# Questions for a Minibinder Against a Fucolectin-like Protein

The target is a fucolectin-like protein from Anura, the frogs and toads; the sequence shown may be one domain of it.

Target sequence: MMGHFLASLLFLGALGTTLVDSYCVEKGKNMAPEGKPSQISTYHSYGKAHHAIDGNRDGVFRMQSCILTRSEKSPWWRVDLLEPRTIGAVVVTNRNDCCWDRLKGAEVRVGNDHMNENPVCGTITEAEPGLVTRLCCPGMVGRFVSIVVPDSDDLLNFCEVEIYPEGTEKKCV

Starting binder, 72 residues: QKRKVALSFFEAYLENDTKSAAEDLEQFAMSLKGDTPEKRKRFDELIEKIKKMKSKEEKIAEFKKFLDKLEQ

Here is the predicted structure of the unmutated complex.
């Protein structure tokens, strides 16, 4: 069993109650590397948009593994999957060397609107160093998958986005 | 190599010089020769000194001095 799953179980056990909790289990081939990425702006060439979909999950920015925008209102990153796809799960790996709080409140959106006005699959509510956020997007179809931090004025950074055709929420009992 | 990248980061910072952007510059600079409280204090002093400068050329020169001390 994966360490993330075990950590989640231990955390729930520390609460001392029976809670209904869920986590996303992704399946299928990661579609993100076949897409065309872009972002609102690029702060430095080490933080280009394609770093999020190149398969390098390293959380250390100087390794050219992360994206970094300039300071923008509601900054965003997007991948164009080139045609509408069934999106079951989206997995986002946060930055680990600093600045991880910038991702808190980011929405993962899936749809066909080029201007990122698309339905929200989920929100990244926790922004710890190197944290991997797994979001299930049941029943969603879209050409564009975007990460937007609404109502903010800051840089956006994270290090990998993976997009899977299948995702199943499982309940911890 | 690393110095050239650090200078390019500083130039990017000067074009978008928010407090949040300074965290990226600091992280990159500390990664070059180790992270110590003394070097972080020198970085804070650098940022404060730069705020008082008007010339981009003077700001770059000051950052180069900071890098020289990091490499000692």
């Amino acid at each position: 069993m994966m360490g993330h799953f075990l950590a989640s179980l231990l955390f729930l056990g520390a609460l001392g109650t029976t809670l209904v909790d869920s986590y996303c289990v992704e399946k299928g081939k990661n579609m993100a590397p076949e897409g065309k990425p872009s972002q609102i702006s690029t702060y430095h060439s080490y933080g280009k948009a394609h770093h999020a979909i190149d398969g390098n999950r390293d959380g250390v920015f100087r390794m050219q593994s992360c994206i970094l925008t300039r300071s923008e209102k509601s900054p965003w990153w997007r991948v164009d999957l080139l045609e509408p796809r069934t999106i079951g799960a989206v997995v986002v790996t946060n930055r680990n060397d600093c600045c991880w709080d910038r991702l808190k409140g980011a929405e993962v959106r899936v749809g066909n609107d080029h201007m990122n006005e698309n339905p929200v699959c989920g929100t990244i509510t926790e922004a710890e160093p190197g944290l991997v956020t797994r979001l299930c997007c049941p029943g969603m179809v879209g050409r564009f998958v975007s990460i937007v931090v609404p109502d903010s004025d800051d840089l956006l950074n994270f290090c990998e986005v993976e997009i899977y055709p299948e995702g199943t929420e499982k309940k911890c009992v | 190599q690393k110095r050239k990248v650090a200078l390019s980061f500083f130039e990017a910072y000067l074009e978008n010089d928010t407090k949040s952007a300074a965290e990226d510059l600091e992280q990159f600079a500390m990664s070059l020769k180790g992270d110590t409280p003394e070097k972080r204090k020198r970085f804070d002093e650098l940022i404060e000194k730069i705020k008082k400068m008007k010339s981009k050329e003077e700001k770059i020169a000051e950052f180069k001095k900071f890098l020289d001390k990091l490499e000692q």

Every structure and every binding outcome described here is computed, not measured in a laboratory.

## S8E + A21L

Problem: The starting design is the current lead. In helix 1, the small polar Ser8 becomes a charged glutamate; in helix 2, the tiny Ala21 becomes leucine. What happens to binding?

Solution: The pair is predicted to be severely damaging, so the lead stays. Ser8 hydrogen-bonds to the target's His44, and Ala21 rests against the target's Tyr43. With both changes, the model finds no placement it trusts, so there are no new contacts to read. Both side chains are larger, and crowding is a plausible cause, though neither change is tested alone.

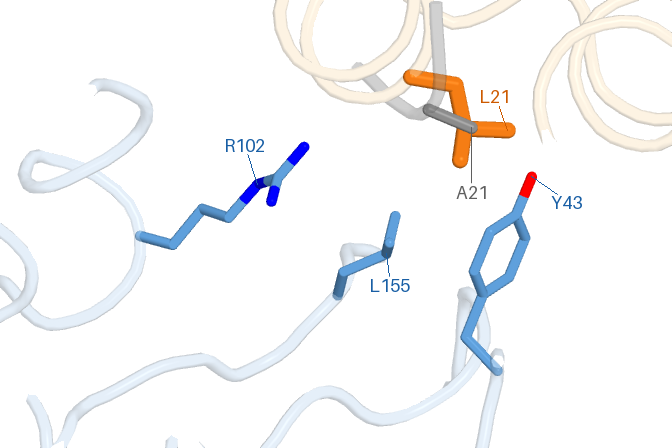
A21L, with the old side chain gray, the new one orange, and the target's Tyr43, Arg102 and Leu155 blue. Here and below, any dashes link polar atoms that lie close in one sampled model; the text counts only contacts that most of the models share.

## S8Y + E23V + S31Y

Problem: Now Ser8 becomes tyrosine, while in helix 2 Glu23 becomes valine and Ser31 becomes tyrosine. Can two aromatic rings help?

Solution: Predicted affinity falls sharply, and the lead is unchanged. Ser8 gives a hydrogen bond to the target's His44, Ser31 lies against Arg62, and Glu23 only grazes Cys98, Cys99 and Arg102. The changed binder has no dependable predicted position. The bulk of tyrosine at position 8 may be a problem, but the three changes cannot be separated.

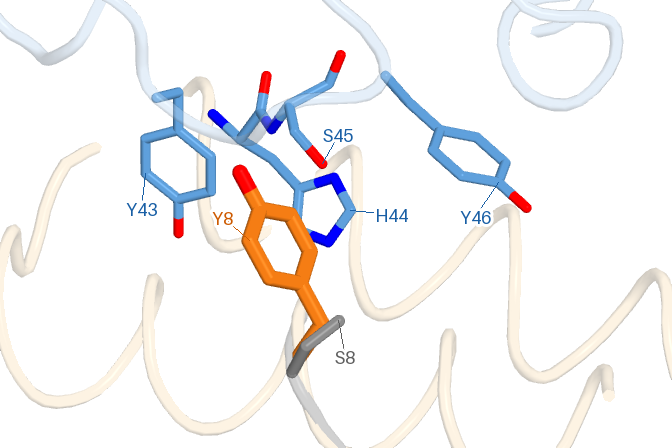
S8Y laid onto the earlier design's pose, near the target's Tyr43, His44, Ser45 and Tyr46.

## F9Q + E23M + Q27K

Problem: Helix 1 trades the aromatic Phe9 for polar glutamine. Helix 2 takes methionine for Glu23 and lysine for Gln27. Does the interface accept this?

Solution: No; the design is predicted to bind far worse and is set aside. Phe9 covers the target's His44 and Phe61, and Gln27 sits against Asp97 and Cys98, while Glu23 makes only light contact. No reliable pose remains. Losing a greasy side chain beside Phe61 probably costs something, but the blame cannot be assigned.

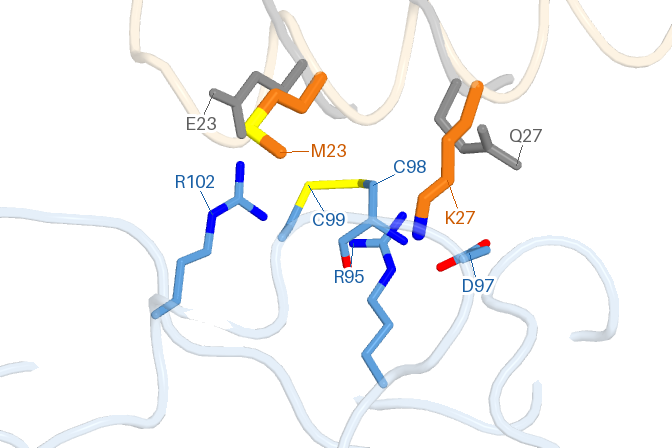
Q27K and E23M laid onto the earlier design's pose, near the target's Arg95, Asp97, Cys98, Cys99 and Arg102.

## S20V + D24M

Problem: Two polar residues of helix 2, Ser20 and Asp24, become the greasy valine and methionine. Is that a fair exchange?

Solution: The exchange is predicted to weaken binding greatly, and the lead holds. Ser20 hydrogen-bonds to the target's Arg102 through its backbone, and to Arg102 and Asp154 through its side chain. Asp24 forms salt bridges with Arg95 and Arg102 and leans on Leu68. The model cannot place the variant with confidence. Methionine has no charge to offer the two arginines, which likely matters.

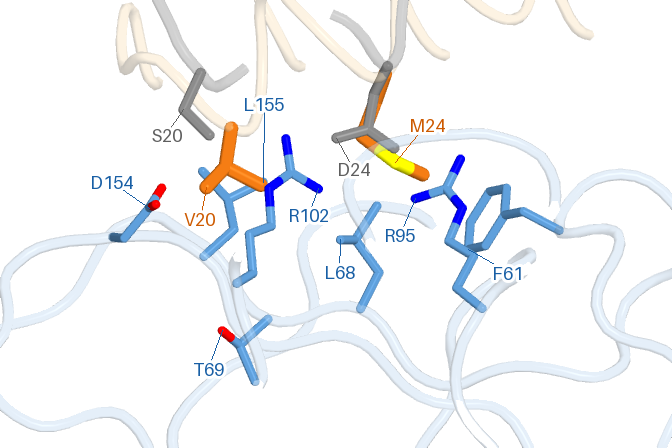
D24M and S20V laid onto the earlier design's pose, near the target's Phe61, Leu68, Thr69, Arg95, Arg102, Asp154 and Leu155.

## K4E + A12S + N16E

Problem: In helix 1, Lys4 reverses its charge to glutamate and Ala12 becomes serine. In the loop that follows, Asn16 becomes glutamate. What is the net effect?

Solution: Together they are predicted to be tolerated, with binding about the same, and they are not carried forward. Position 4 has no steady target contact before or after. Ser12 keeps alanine's place against the target's Tyr43 and adds a hydrogen bond to its backbone. Glu16 keeps asparagine's contacts with Tyr43, Arg70 and Ser71 and adds a salt bridge with Arg70. Meanwhile, the binder's Asp24 loses its packing against Leu68, which may offset the gains.

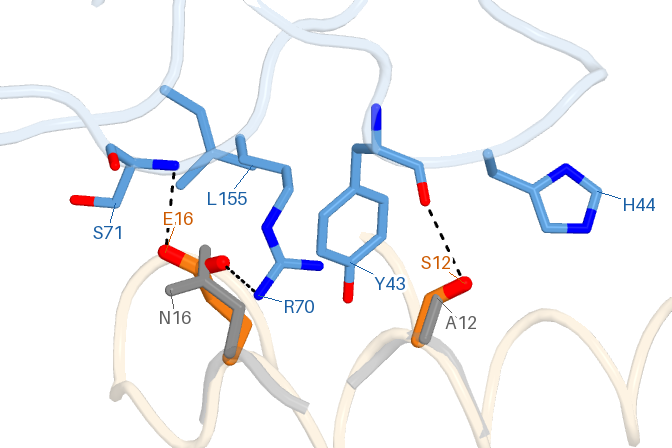
N16E and A12S, near the target's Tyr43, His44, Arg70, Ser71 and Leu155.

## N16D

Problem: The same loop position is now changed alone, from asparagine to aspartate, which is similar in size but negatively charged. Does it matter?

Solution: It does: this design is predicted to bind better and becomes the current lead. Asn16 touches the target's Tyr43, Arg70 and Ser71 and hydrogen-bonds to the backbone of Ser71. Asp16 keeps that bond, adds one to Ser71's side chain, and makes another from its own backbone to Tyr43. It gives up its packing on Arg70 and Ser71. The added hydrogen bonds probably outweigh that loss.

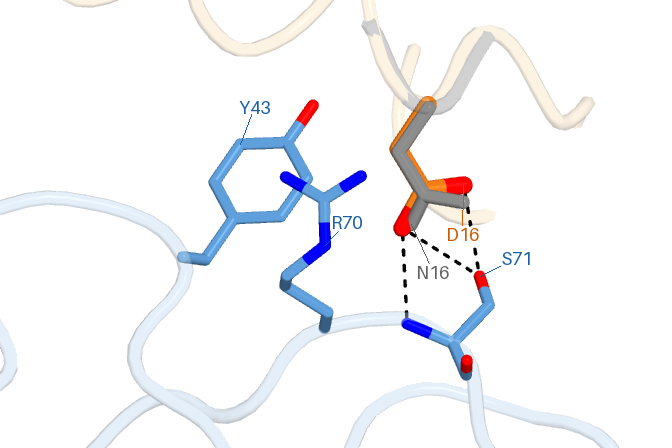
N16D, near the target's Tyr43, Arg70 and Ser71.

## E15K + E23K + F28Q

Problem: Starting from the Asp16 design, Glu15 at the end of helix 1 and Glu23 in helix 2 both become lysine, and Phe28, further along helix 2, becomes glutamine. Where does that leave binding?

Solution: The set is predicted to be advantageous, and all three changes join the lead. Yet the contacts do not explain why. Glu15 loses its backbone hydrogen bond to the target's Arg70, leaving Lys15 with a glancing touch. Phe28 sits against Arg62, whereas Gln28 only brushes Phe61 and Arg62. Lys23 does settle more firmly on Cys99 than glutamate did. No single change can take the credit.

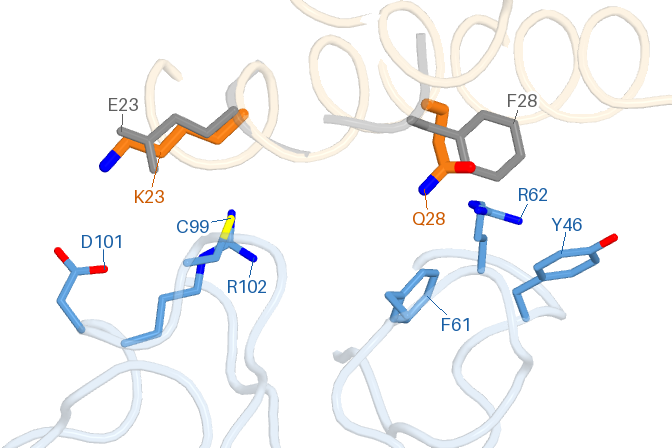
E23K and F28Q, near the target's Tyr46, Phe61, Arg62, Cys99, Asp101 and Arg102.

## V5L + F9M

Problem: Two greasy residues of helix 1 are exchanged for other greasy ones: Val5 for the longer leucine, and Phe9 for the flexible methionine. Is there anything to gain?

Solution: Predicted affinity rises, and both changes are kept in the new lead. Val5 lies against the target's Tyr46; Leu5 covers Tyr46 and reaches Arg62 as well. Met9 keeps all of phenylalanine's partners: Tyr43, His44 and Phe61. Leucine's greater size likely accounts for the extra contact, though the two changes' shares of the improvement are not separated.

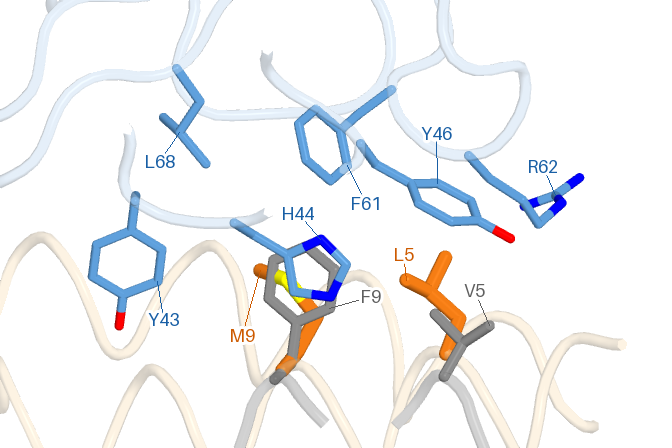
F9M and V5L, near the target's Tyr43, His44, Tyr46, Phe61, Arg62 and Leu68.

## S20K + D24V

Problem: Helix 2 is tested again, with Ser20 becoming the long, positive lysine and Asp24 the uncharged valine. Can the improved lead absorb this?

Solution: Binding is predicted to become far worse, so the lead stays. At stake are Ser20's hydrogen bonds to the target's Arg102 and Asp154, and Asp24's salt bridges with Arg95 and Arg102. The model offers no trustworthy arrangement. Removing a negative charge and adding a positive one near arginines is a likely cause, without showing which change hurts more.

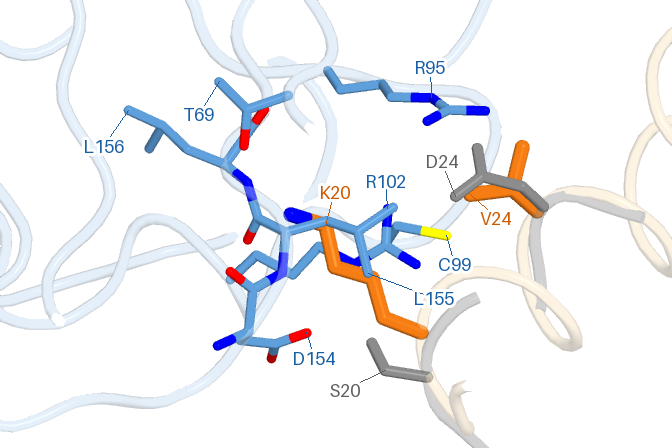
D24V and S20K laid onto the earlier design's pose, near the target's Thr69, Arg95, Cys99, Arg102, Asp154, Leu155 and Leu156.

## M9F + A12S + D16E

Problem: Met9 returns to phenylalanine, Ala12 becomes serine, and Asp16 lengthens to glutamate. Do these familiar side chains suit the new lead?

Solution: This design is predicted to bind worse and is dropped. Locally there are gains: Phe9 adds the target's Leu68 to its contacts, Ser12 adds a hydrogen bond to Tyr43's backbone, and Glu16 gains packing on Arg70 and Ser71 and a salt bridge with Arg70. But Glu16 loses the bond to Ser71's side chain. Elsewhere in the binder, Thr18 loses its hydrogen bond to Ser71, Lys2 its packing on Arg62, and Ala21 its packing on Leu155. Those losses may outweigh the gains.

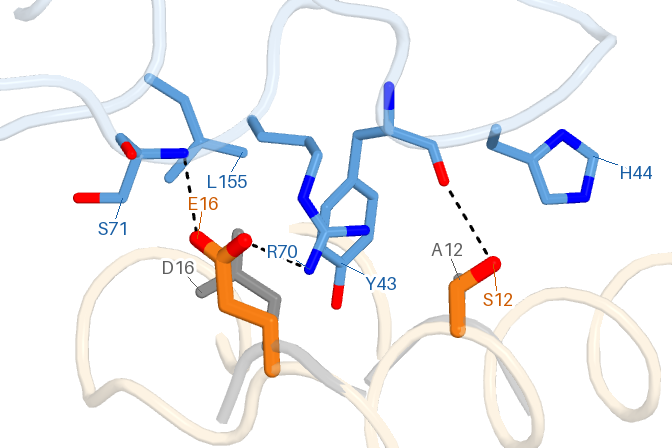
D16E and A12S, near the target's Tyr43, His44, Arg70, Ser71 and Leu155.

## K23Y

Problem: One change only: Lys23 in helix 2 becomes tyrosine, exchanging a flexible charged chain for a rigid aromatic ring. What follows?

Solution: The change is predicted to be highly damaging, and lysine remains. Lys23 has only slight contact with the target's Cys98, Cys99, Asp101 and Arg102, so its lost contacts hardly explain so large a drop. The tyrosine version has no confident placement to inspect. The ring's bulk may be hard to accommodate, but that is a guess.

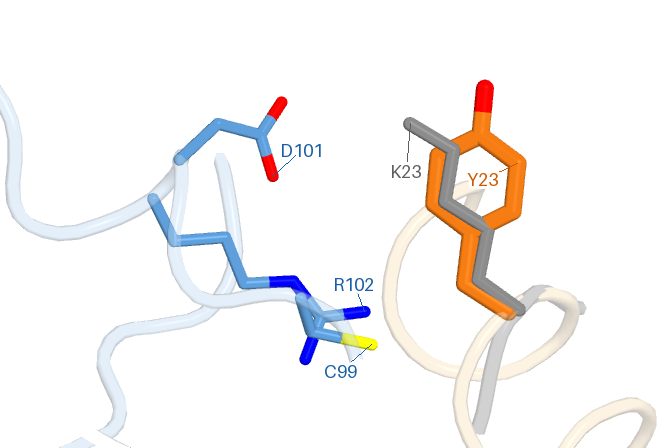
K23Y laid onto the earlier design's pose, near the target's Cys99, Asp101 and Arg102.

## L5D + A21L

Problem: In helix 1, the greasy Leu5 becomes a charged aspartate, and in helix 2 Ala21 becomes leucine. How does the lead respond?

Solution: Predicted affinity drops steeply, and the lead is kept. Leu5 covers the target's Tyr46 and Arg62; Ala21 touches Tyr43 and Leu155. Again the model reaches no dependable pose. Aspartate is shorter and charged, so it probably cannot replace leucine's greasy contact, but the larger residue at position 21 may share the blame.

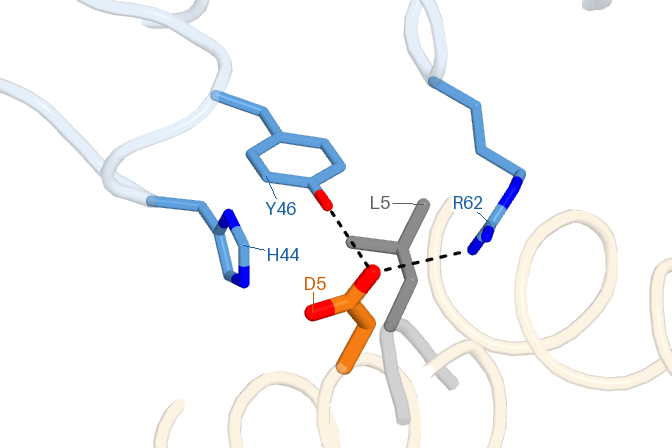
L5D, near the target's His44, Tyr46 and Arg62.

## D24F

Problem: Asp24 is now changed alone, to phenylalanine. Can a large greasy ring do the work of a small acid?

Solution: Evidently not: the change is predicted to weaken binding greatly, and Asp24 stays. The aspartate touches the target's Leu68 and forms salt bridges with Arg95 and Arg102. Phenylalanine leaves the binder without a credible position. It might suit Leu68, but it has no charge for the arginines, the likely reason for the fall.

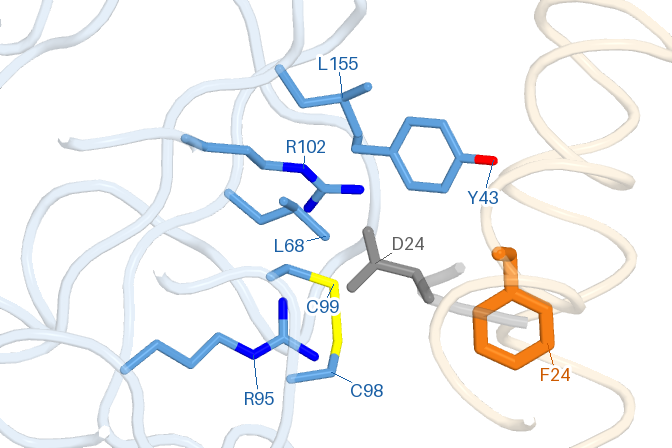
D24F laid onto the earlier design's pose, near the target's Tyr43, Leu68, Arg95, Cys98, Cys99, Arg102 and Leu155.

## D24Y

Problem: Tyrosine is also aromatic but carries a polar hydroxyl group. Does that rescue position 24?

Solution: It does not; the design is predicted to bind far worse, and the lead is untouched. The same salt bridges with the target's Arg95 and Arg102 are at stake, and once more no pose can be relied on. A polar group is not a negative charge, which probably explains why tyrosine fares no better than a greasy residue.

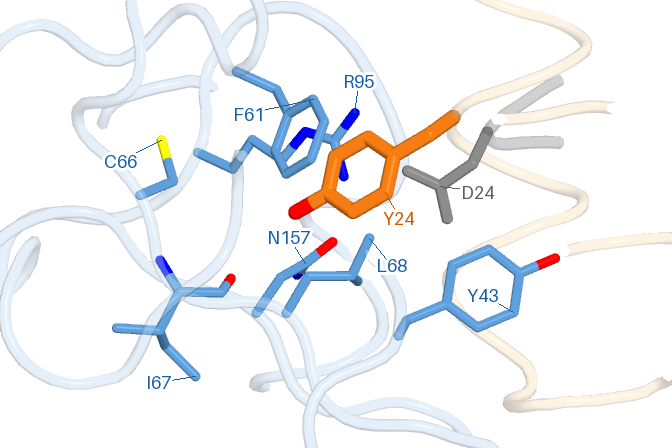
D24Y laid onto the earlier design's pose, near the target's Tyr43, Phe61, Cys66, Ile67, Leu68, Arg95 and Asn157.

## A12L + Y13F + D16E

Problem: At the end of helix 1, Ala12 becomes leucine and Tyr13 becomes phenylalanine, while Asp16 in the loop becomes glutamate. Is more greasy surface worth having here?

Solution: The combination is predicted to bind worse and is not adopted. Leu12 and the binder's Leu5 both gain contact with the target's His44, and Glu16 gains a salt bridge with Arg70. Against this, the backbone hydrogen bonds from positions 13 and 16 to Tyr43 disappear, as do Glu16's packing on Tyr43 and its bond to Ser71's side chain. Thr18 also loses its bond to Ser71, and Ala21 its contact with Leu155. The lost hydrogen bonds likely cost more than the new contacts return.

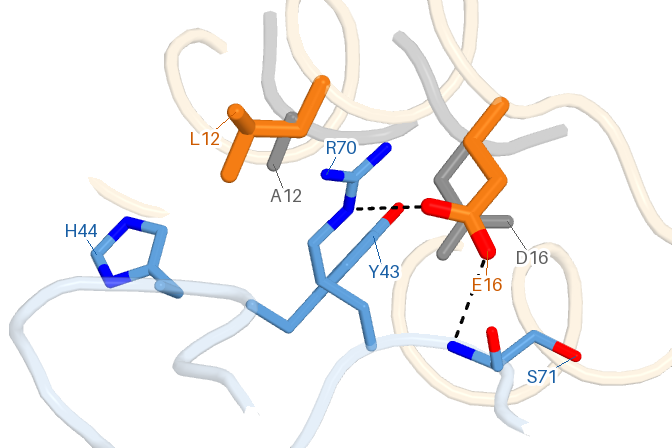
D16E and A12L, near the target's Tyr43, His44, Arg70 and Ser71.

## The Best Design

The overall best is the lead formed by V5L + F9M, which also carries N16D and E15K + E23K + F28Q. It is predicted to bind far better than the starting design.

Best binder: QKRKLALSMFEAYLKDDTKSAAKDLEQQAMSLKGDTPEKRKRFDELIEKIKKMKSKEEKIAEFKKFLDKLEQ

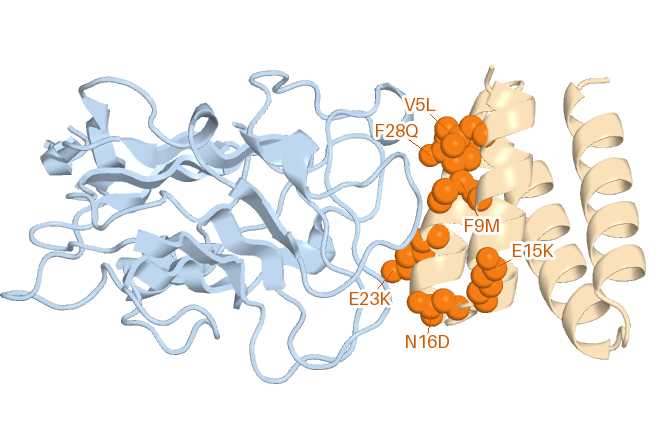
The whole complex, target pale blue and binder pale orange, with side chains that differ from the start as orange spheres.

## What This Target Wants From a Binder

The predictions most clearly favor a negative charge at position 24, facing the target's Arg95 and Arg102. Phenylalanine and tyrosine each fail there alone, and methionine and valine fail in combinations. Beside it, Ser20 bonds to Arg102 and Asp154 and is worth keeping, though it is never tested separately.

In the loop, position 16 favors aspartate, which is predicted to beat asparagine in a direct comparison. Glutamate gains a salt bridge with Arg70, yet both designs that put it in place of aspartate are predicted to be worse, each with other changes present.

Along helix 1, positions 5 and 9 favor greasy side chains against Tyr43, His44, Tyr46 and Phe61, with leucine and methionine in the best design. Polar or charged replacements there appear only in failed combinations. Small residues at 8, 12 and 21 look sensible, but the evidence again comes from grouped changes. At position 23, lysine is acceptable and tyrosine is best avoided.